# Mutating a minibinder against a Pseudomonadota nuclease

An arginine stood out among the aliphatic side chains of one helix on the target, a nuclease from Pseudomonadota. That helix, with nearby strands and loops, formed the site for a 70-residue minibinder.

Target sequence: MIATIFLLAAAAPMPGADALDPARAGKIRCIGPDTRARTCATMVRYTVHEDDRFEAVVTGVVSTEPMILIEYQTSGRIEDGAVCSTVRPVDFKSGKLSKDGAPLAPAVETSIRERLMLALQPLAGRKRCYRDKVDGDGIVSDIVIDGLVRADMNQRVLWVSPEDGWAPGM

Starting binder: MDFEELVKGMDEETYISLLEIQFNIINPKFSKAFIKEVRKLRKETKGLSKEERAKIIKEGLRKFLEKVSS

In silico complex, binder last:
């Protein structure tokens, strides 16, 4: 029992940084992946600051038939190892809606944005956090809303390289 | 407004659209199952009156939501 305690002396943990280290390395967060199609229900590109704050560009699938995407910006921070942001309706209201990379007709855009705002009402203003756990070759992301664990919302995720042909879809 | 009251006054296609947004944007865990259920309900109600179709689709989606929430 000669040197065991000395070998257990680890470097100080880096608070909060590990949760978004893949983003600092240039990876994109792929939520709801389909590995055969290389599609994500949502793709998140983070810009992470040294004070545990982040900004994010989020691209999500609004509908599949027709395929309509939203791109919006949000922000948040790493809190106790969890990645947290407030669900702000203004971020979605100002989000860019598109079909096949092109703008929607104004009446269609208005209709879809109204439905989006209605769908978001139960979460509006709430703090959404996630914590990742390794699960095989991927990640299961546990979701906490206003401090309450939502096991019904856990999500499969991957961190993907921008060069690997991943795109929004389902 | 109470979400349940909102849904009662809504046509079934708007309700499908709202649920698809909730599953795709907020909780993608059940997105594929939801899309499959919608396709099934649309097939089962083809040729029915608008009122019958709306009633059956809304009830089928209510049951789907109970199943995935339990």
């Amino acid at each position: 029992m000669i040197a065991t305690i000395f070998l257990l002396a680890a470097a100080a943990p880096m608070p909060g940084a590990d949760a978004l280290d893949p983003a600092r390395a240039g990876k994109i967060r792929c939520i709801g992946p389909d590995t055969r199609a290389r599609t994500c229900a949502t793709m998140v590109r983070y810009t992470v600051h040294e004070d545990d704050r982040f900004e994010a560009v989020v691209t999500g699938v609004v509908s599949t038939e027709p395929m309509i995407l939203i791109e919006y910006q949000t922000s948040g921070r790493i809190e106790d190892g969890a990645v947290c942001s407030t669900v702000r309706p203004v971020d979605f209201k100002s989000g860019k809606l598109s079909k096949d990379g092109a703008p929607l007709a104004p009446a269609v855009e208005t209709s879809i944005r109204e439905r989006l705002m209605l769908a978001l009402q139960p979460l509006a203003g709430r703090k959404r956090c996630y914590r990742d756990k390794v699960d095989g070759d991927g990640i299961v992301s546990d979701i906490v809303i206003d401090g309450l664990v939502r096991a019904d919302m856990n999500q499969r995720v991957l961190w993907v390289s921008p060069e690997d042909g991943w795109a929004p879809g389902m | 407004m109470d979400f349940e009251e909102l849904v009662k006054g809504m046509d079934e296609e708007t309700y499908i659209s709202l649920l698809e947004i909730q599953f795709n944007i907020i909780n993608p865990k059940f997105s594929k199952a939801f899309i499959k259920e919608v396709r099934k309900l649309r097939k089962e109600t083809k040729g029915l009156s608008k009122e019958e179709r709306a009633k059956i689709i809304k009830e089928g989606l209510r049951k789907f939501l109970e199943k995935v929430s339990s």

Every verdict on binding came from a predicted interface, and the structures too were computed rather than measured.

At the start, binder helix 2 lay against the arginine, R115, and the target's V61–T64 stretch, while helix 3 reached the surrounding loops. Each mutant was made from, and compared with, the incumbent, the best design up to that point. Mutations always refer to the binder.

## 1. N24Q

N24Q was predicted to diminish binding. The longer amide on helix 2 kept its contact with target M170 and added V61, but binder I25 lost target G60 and binder I26 lost target L120. The extra length may have unsettled the neighbouring packing.

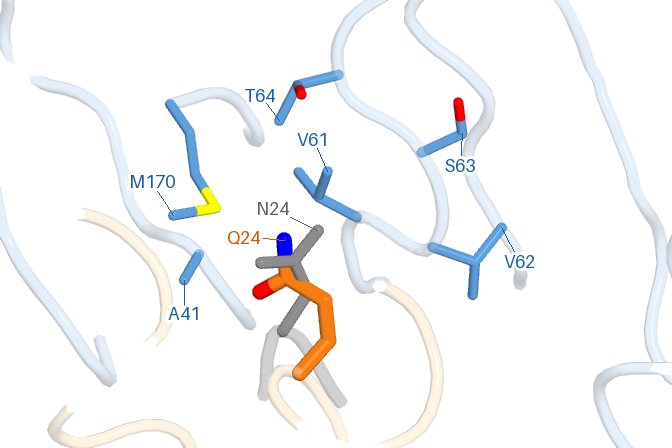
N24Q near target V61, V62 and M170, with the old side chain gray, the new one orange and target residues blue. Here and below, any dashes link polar atoms that lie close in one sampled model; the discussion ignores those that don't recur across predictions.

## 2. N24D, S31T, K32E

Computed binding went down sharply with N24D, S31T and K32E. Binder N24 and S31 had touched target M170, and binder K32 had paired with target D34. No reliable pose emerged, so repulsion from the reversed charge was only one possible cause.

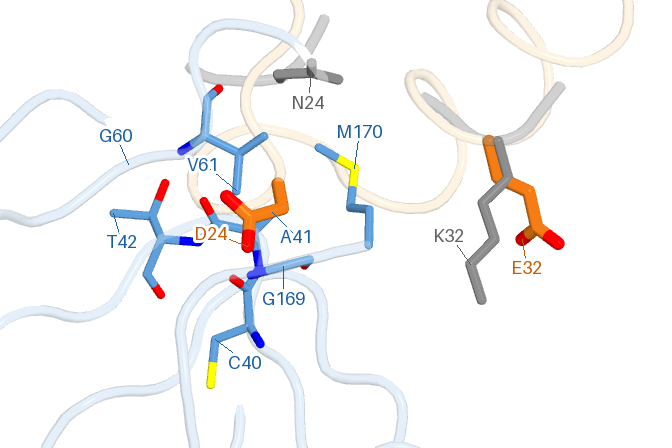
N24D and K32E overlaid on the earlier pose, near target A41, V61 and M170.

## 3. L6V, E20F, I25V

The mutant carrying L6V, E20F and I25V scored far below the incumbent and could not be placed with confidence. Phenylalanine could not make E20's hydrogen bonds to target T64, and the valines shortened side chains that had reached target L118 and G60–V62. Their separate effects were unresolved.

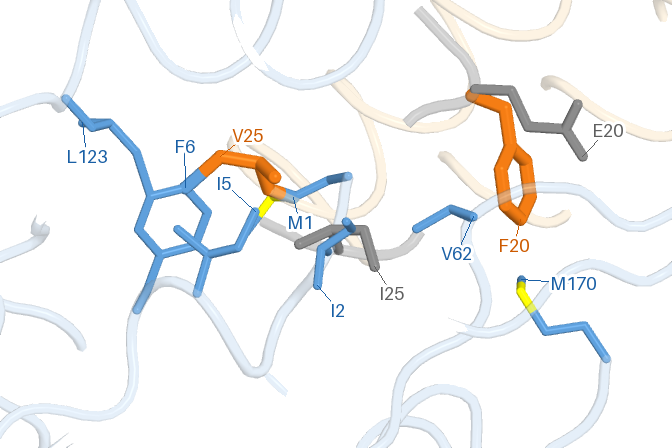
E20F and I25V with target I2, F6, V62, L123 and M170.

## 4. I26H

With I26H, the modelled interface improved. At the end of helix 2, isoleucine had touched target L120 and L123, its backbone bonding to Q155. Histidine kept L123, added P122 and hydrogen-bonded to the A119 backbone, suggesting that a ring able to both pack and bond suited this spot.

Binder I25 gained target A119 and L120, and binder P28 gained target M153. Binder L6 and L18 lost target L118, and L18 also lost A119. This mutant became the incumbent.

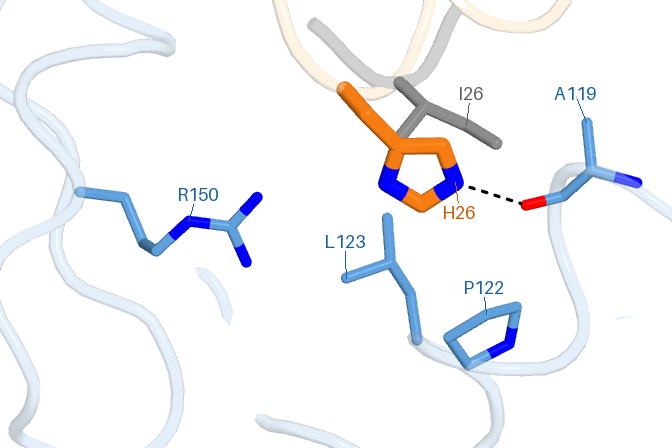
I26H near target A119, P122 and L123, with the old binder overlaid on the new pose.

## 5. E20R

E20R was expected to reduce affinity greatly. The helix 2 glutamate had rested against target S63 and hydrogen-bonded to both the backbone and side chain of T64. Arginine, a donor replacing an acceptor, probably could not substitute, and no dependable pose was found.

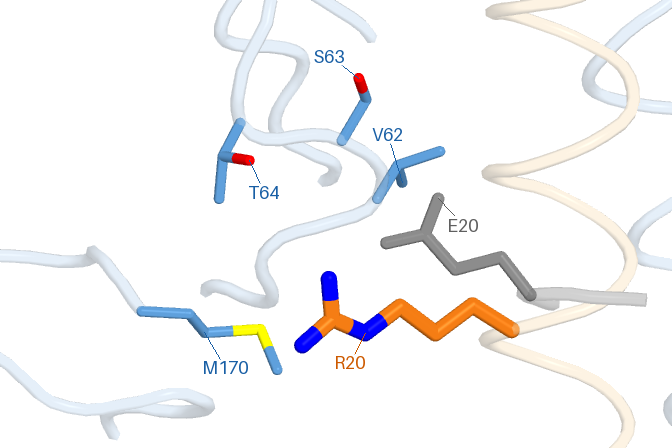
E20R with target V62, S63, T64 and M170.

## 6. S17E, E20A, K29N

Together, S17E, E20A and K29N made the modelled interface deteriorate severely, leaving the pose uncertain. Alanine removed the group that bonded to target T64, although replacing S17, which bonded to target R115, or K29, which touched target D152, could also have mattered.

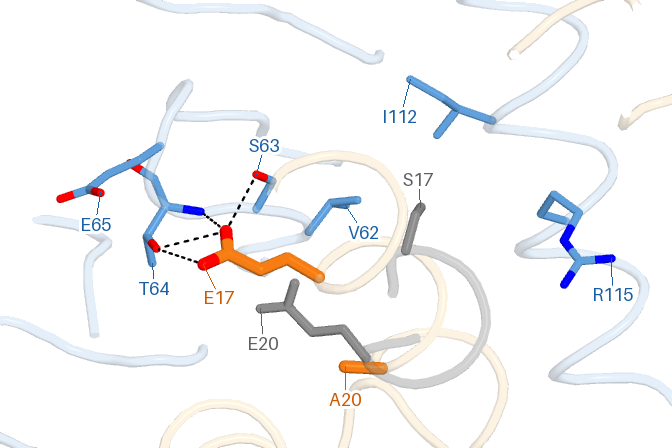
S17E and E20A with target S63, T64 and R115.

## 7. E20Q

E20Q scored far below the incumbent. Glutamine only grazed target V62–T64 and M170, without the T64 hydrogen bonds, and binder N24 lost its bond to the target V62 backbone. Since size hardly changed, the carboxylate itself appeared to matter.

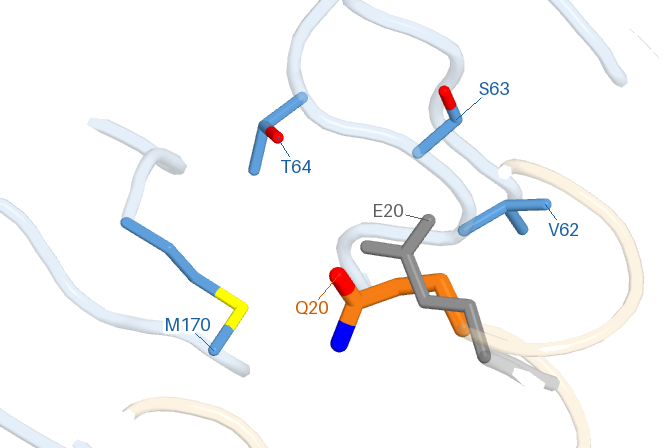
E20Q with target V62, S63, T64 and M170.

## 8. I25M

Computed binding went down with I25M. Isoleucine on helix 2 had contacted target A119 and L120, whereas methionine retained only L120. A compact, branched side chain may have fitted this surface better.

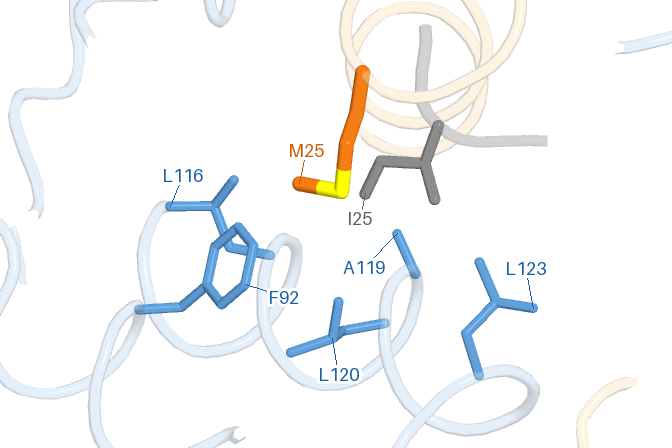
I25M with target L116, A119, L120 and L123.

## 9. I25R

I25R was predicted to diminish binding drastically. There was no trustworthy pose to inspect, but a long, charged side chain was a likely mismatch for nonpolar target A119 and L120.

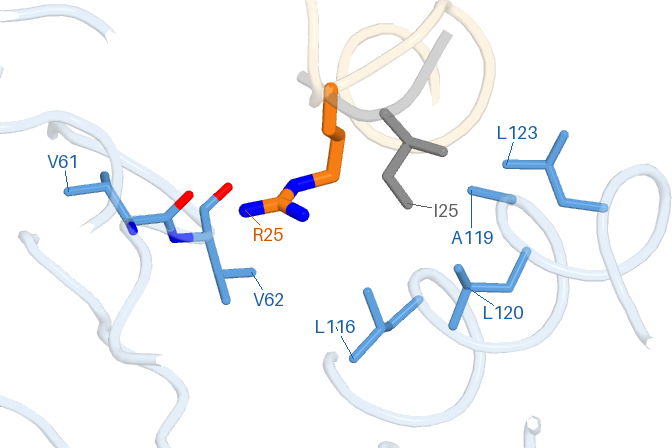
I25R overlaid on the earlier pose, near target V62, A119 and L120.

## 10. P28F

The modelled interface deteriorated badly with P28F. Proline, at the start of helix 3, had nestled against target M153 and Q155. The mutant's placement was unreliable, perhaps because of added bulk or the loss of proline's backbone constraint.

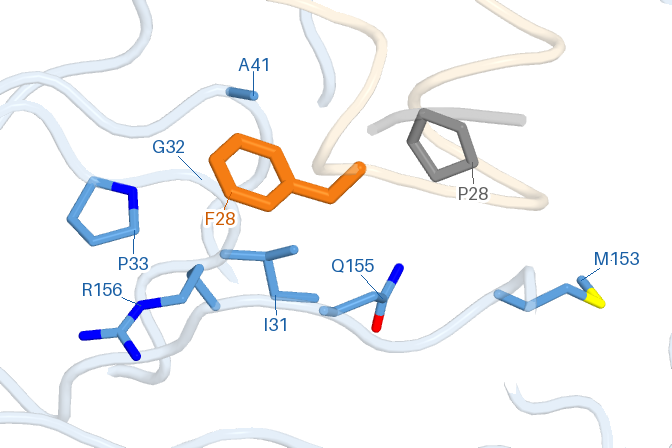
P28F with target P33, M153 and Q155.

## 11. H26Q, F30H, S31A

Combining H26Q, F30H and S31A was expected to reduce affinity substantially. Binder Q26 kept the target A119 bond and P122 contact but lost L123. Position 30 had no persistent target contact before or after, and position 31 still only brushed target M170. Binder K32 gained a bond to the target P33 backbone, while binder I35 and R39 lost packing against target T64 and E65. No single mutation could be blamed.

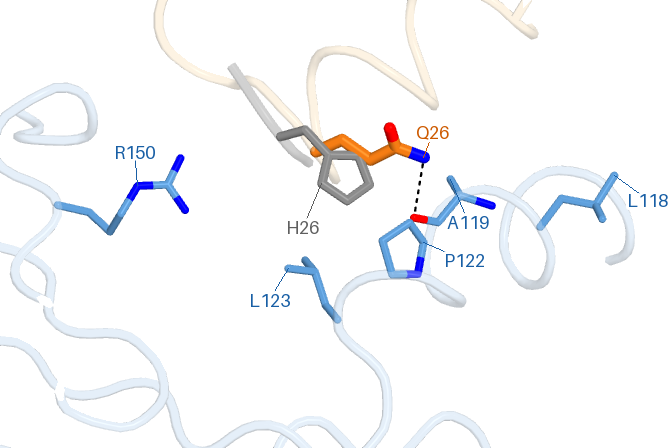
H26Q with target A119, P122 and L123.

## 12. Q22L

Q22L was predicted to boost binding and was carried forward. Both side chains lay against target A119 from helix 2, so the contacts alone did not explain the gain. Leucine plausibly offered a better partner for alanine's methyl group.

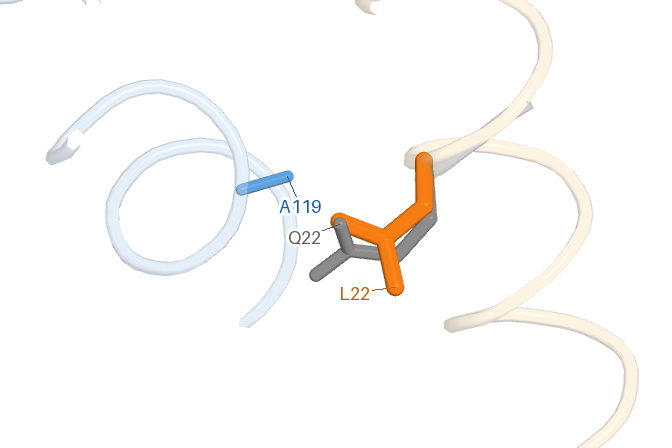
Q22L with target A119.

## 13. T14D

T14D left computed binding about the same and was not adopted here. Early in helix 2, packing against target R115 became a salt bridge, whose benefit may have been offset by the cost of desolvating the charges.

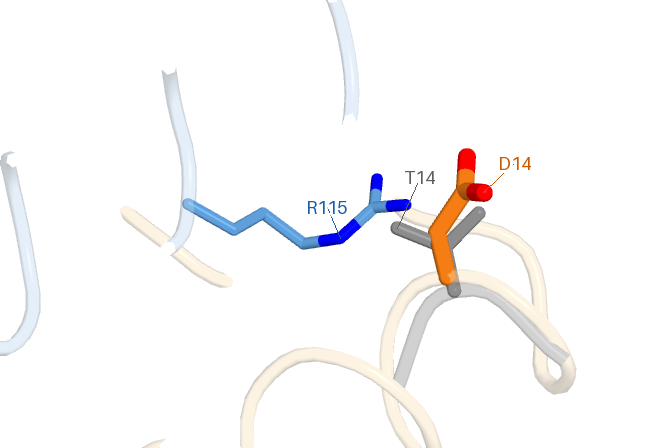
T14D with target R115.

## 14. K29L

K29L scored below the incumbent. On helix 3, a glancing contact with target D152 gave way to packing against N154, and binder N24 lost its bond to the target V62 backbone. Leucine may have been poorly suited to this polar target loop.

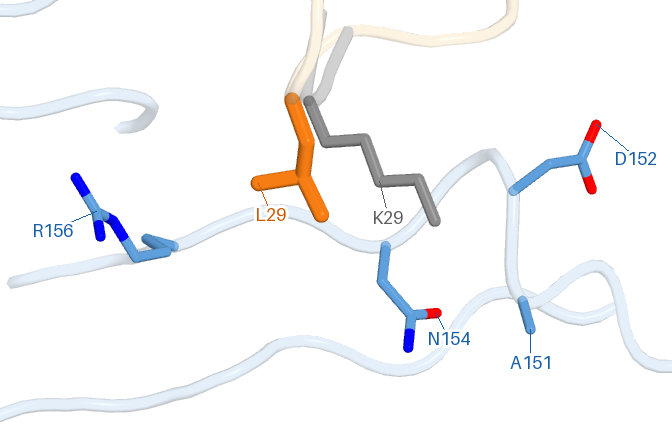
K29L with target D152, N154 and R156.

## 15. R39K

R39K was expected to reduce affinity. Lysine preserved the salt bridge from helix 3 to target E65 but lost arginine's packing there, even as binder E20 gained packing against target T64. The broad guanidinium group apparently supplied more than charge.

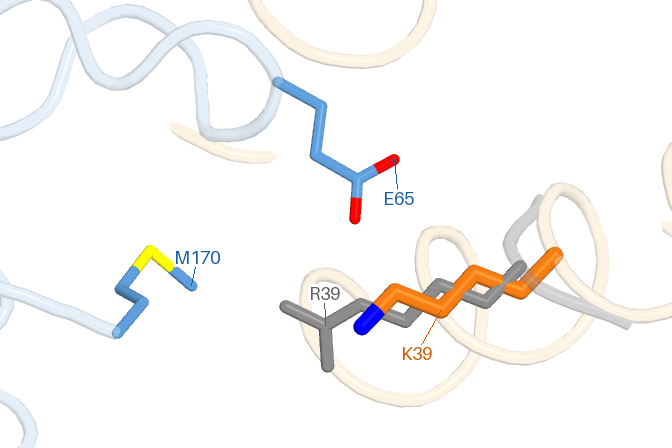
R39K with target E65 and M170.

## 16. T14I

T14I scored about level with the incumbent, which stayed in place. Isoleucine leaned on target R115 as threonine had, so extra hydrophobicity seemed to add little.

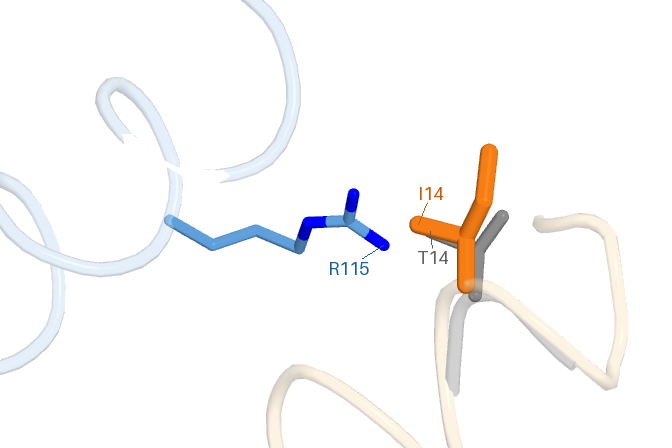
T14I with target R115.

## 17. T14D, I21M, N24Q

Computed binding went up with T14D, I21M and N24Q, and all three helix 2 mutations were kept. Binder D14 both packed and formed a salt bridge with target R115. M21 retained target R115 and L116 but lost V62. Binder position 24 exchanged bonds to the target V61 and V62 backbone for contact with M170, and binder E20 gained packing against target T64.

On earlier incumbents, T14D alone had been neutral and N24Q alone unfavourable. I21M was never tried alone, so the gain could be assigned only to the combination.

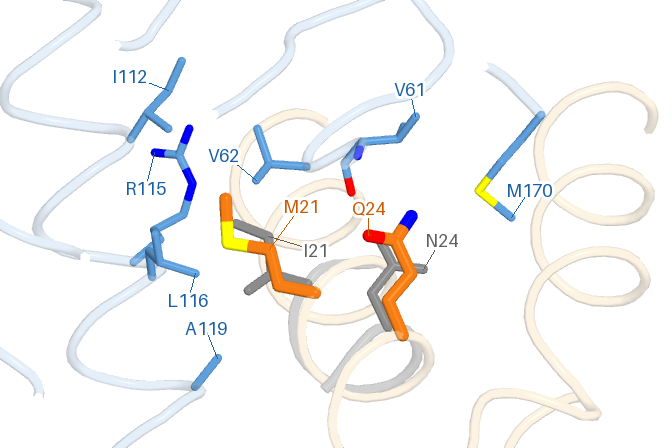
I21M and N24Q with target V62, R115, L116 and M170.

## 18. A33D

The modelled interface was essentially unchanged by A33D, which was not kept. Neither residue at this helix 3 position made lasting contact with the target.

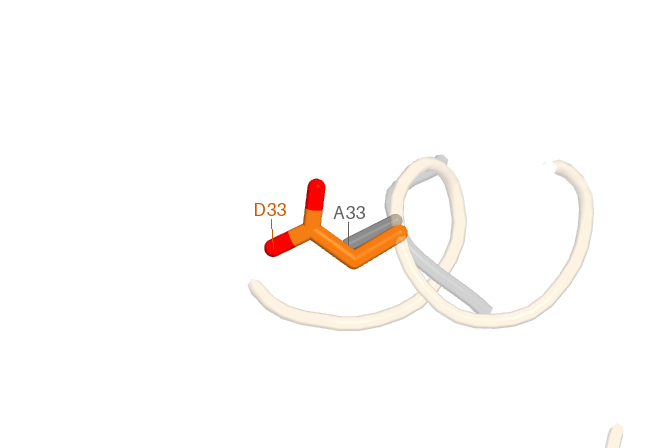
A33D, with no target residue close enough to be drawn.

## 19. K29L, A33D, I35V

K29L, A33D and I35V were together predicted to diminish binding steeply, and no credible pose remained. Of the original helix 3 residues, only I35 had steadily touched the target, at T64. Shortening it may have hurt, but K29L had already been unfavourable alone, and the effects could not be separated.

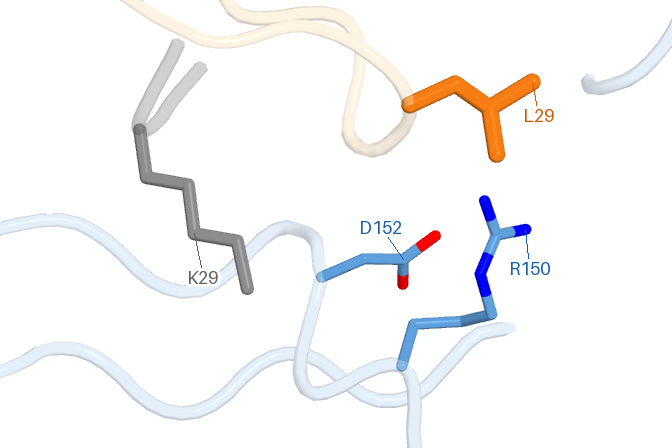
K29L overlaid on the earlier pose, near target R150 and D152.

## The final design and the target's preferences

Mutant 17 was the best overall and scored far above the start, carrying T14D, I21M, Q22L, N24Q and I26H. Its interface was predicted with confidence.

Final binder: MDFEELVKGMDEEDYISLLEMLFQIHNPKFSKAFIKEVRKLRKETKGLSKEERAKIIKEGLRKFLEKVSS

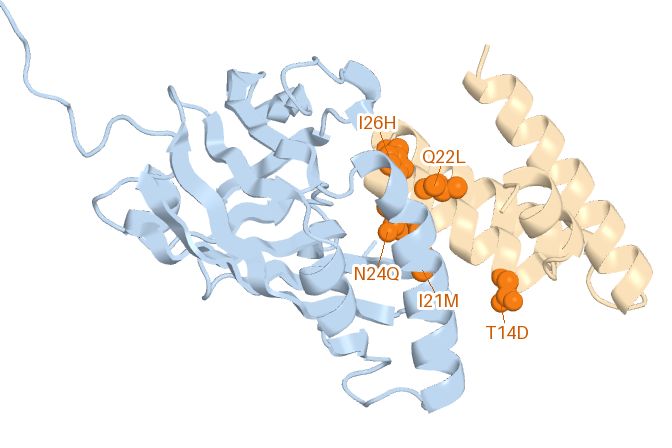
The final complex, with the target pale blue, the binder pale orange and side chains that differ from the start as orange spheres.

The predictions favoured a largely nonpolar face on binder helix 2 against the target's R115–L123 helix: L18 and M21 near R115, leucine at 22 on A119, and branched isoleucine at 25 over A119 and L120. Histidine at 26 finished that face with packing and a bond to the target backbone. Glutamate at 20, bonded to target T64, was the clearest polar preference, since every mutant replacing it scored far lower.

On helix 3, the predictions favoured proline at 28 against target M153 and Q155, and arginine at 39 against target E65. Binder R42 also paired with E65, I35 covered target T64, and binder S17 bonded to target R115, though none was tested alone. Positions 14 and 33 tolerated the single substitutions tried, while glutamine at 24 was favoured only in combination.

The changes to avoid, by these predictions, were removing the carboxylate at 20, placing arginine or methionine at 25, adding aromatic bulk at 28, putting leucine at 29 and trading arginine for lysine at 39.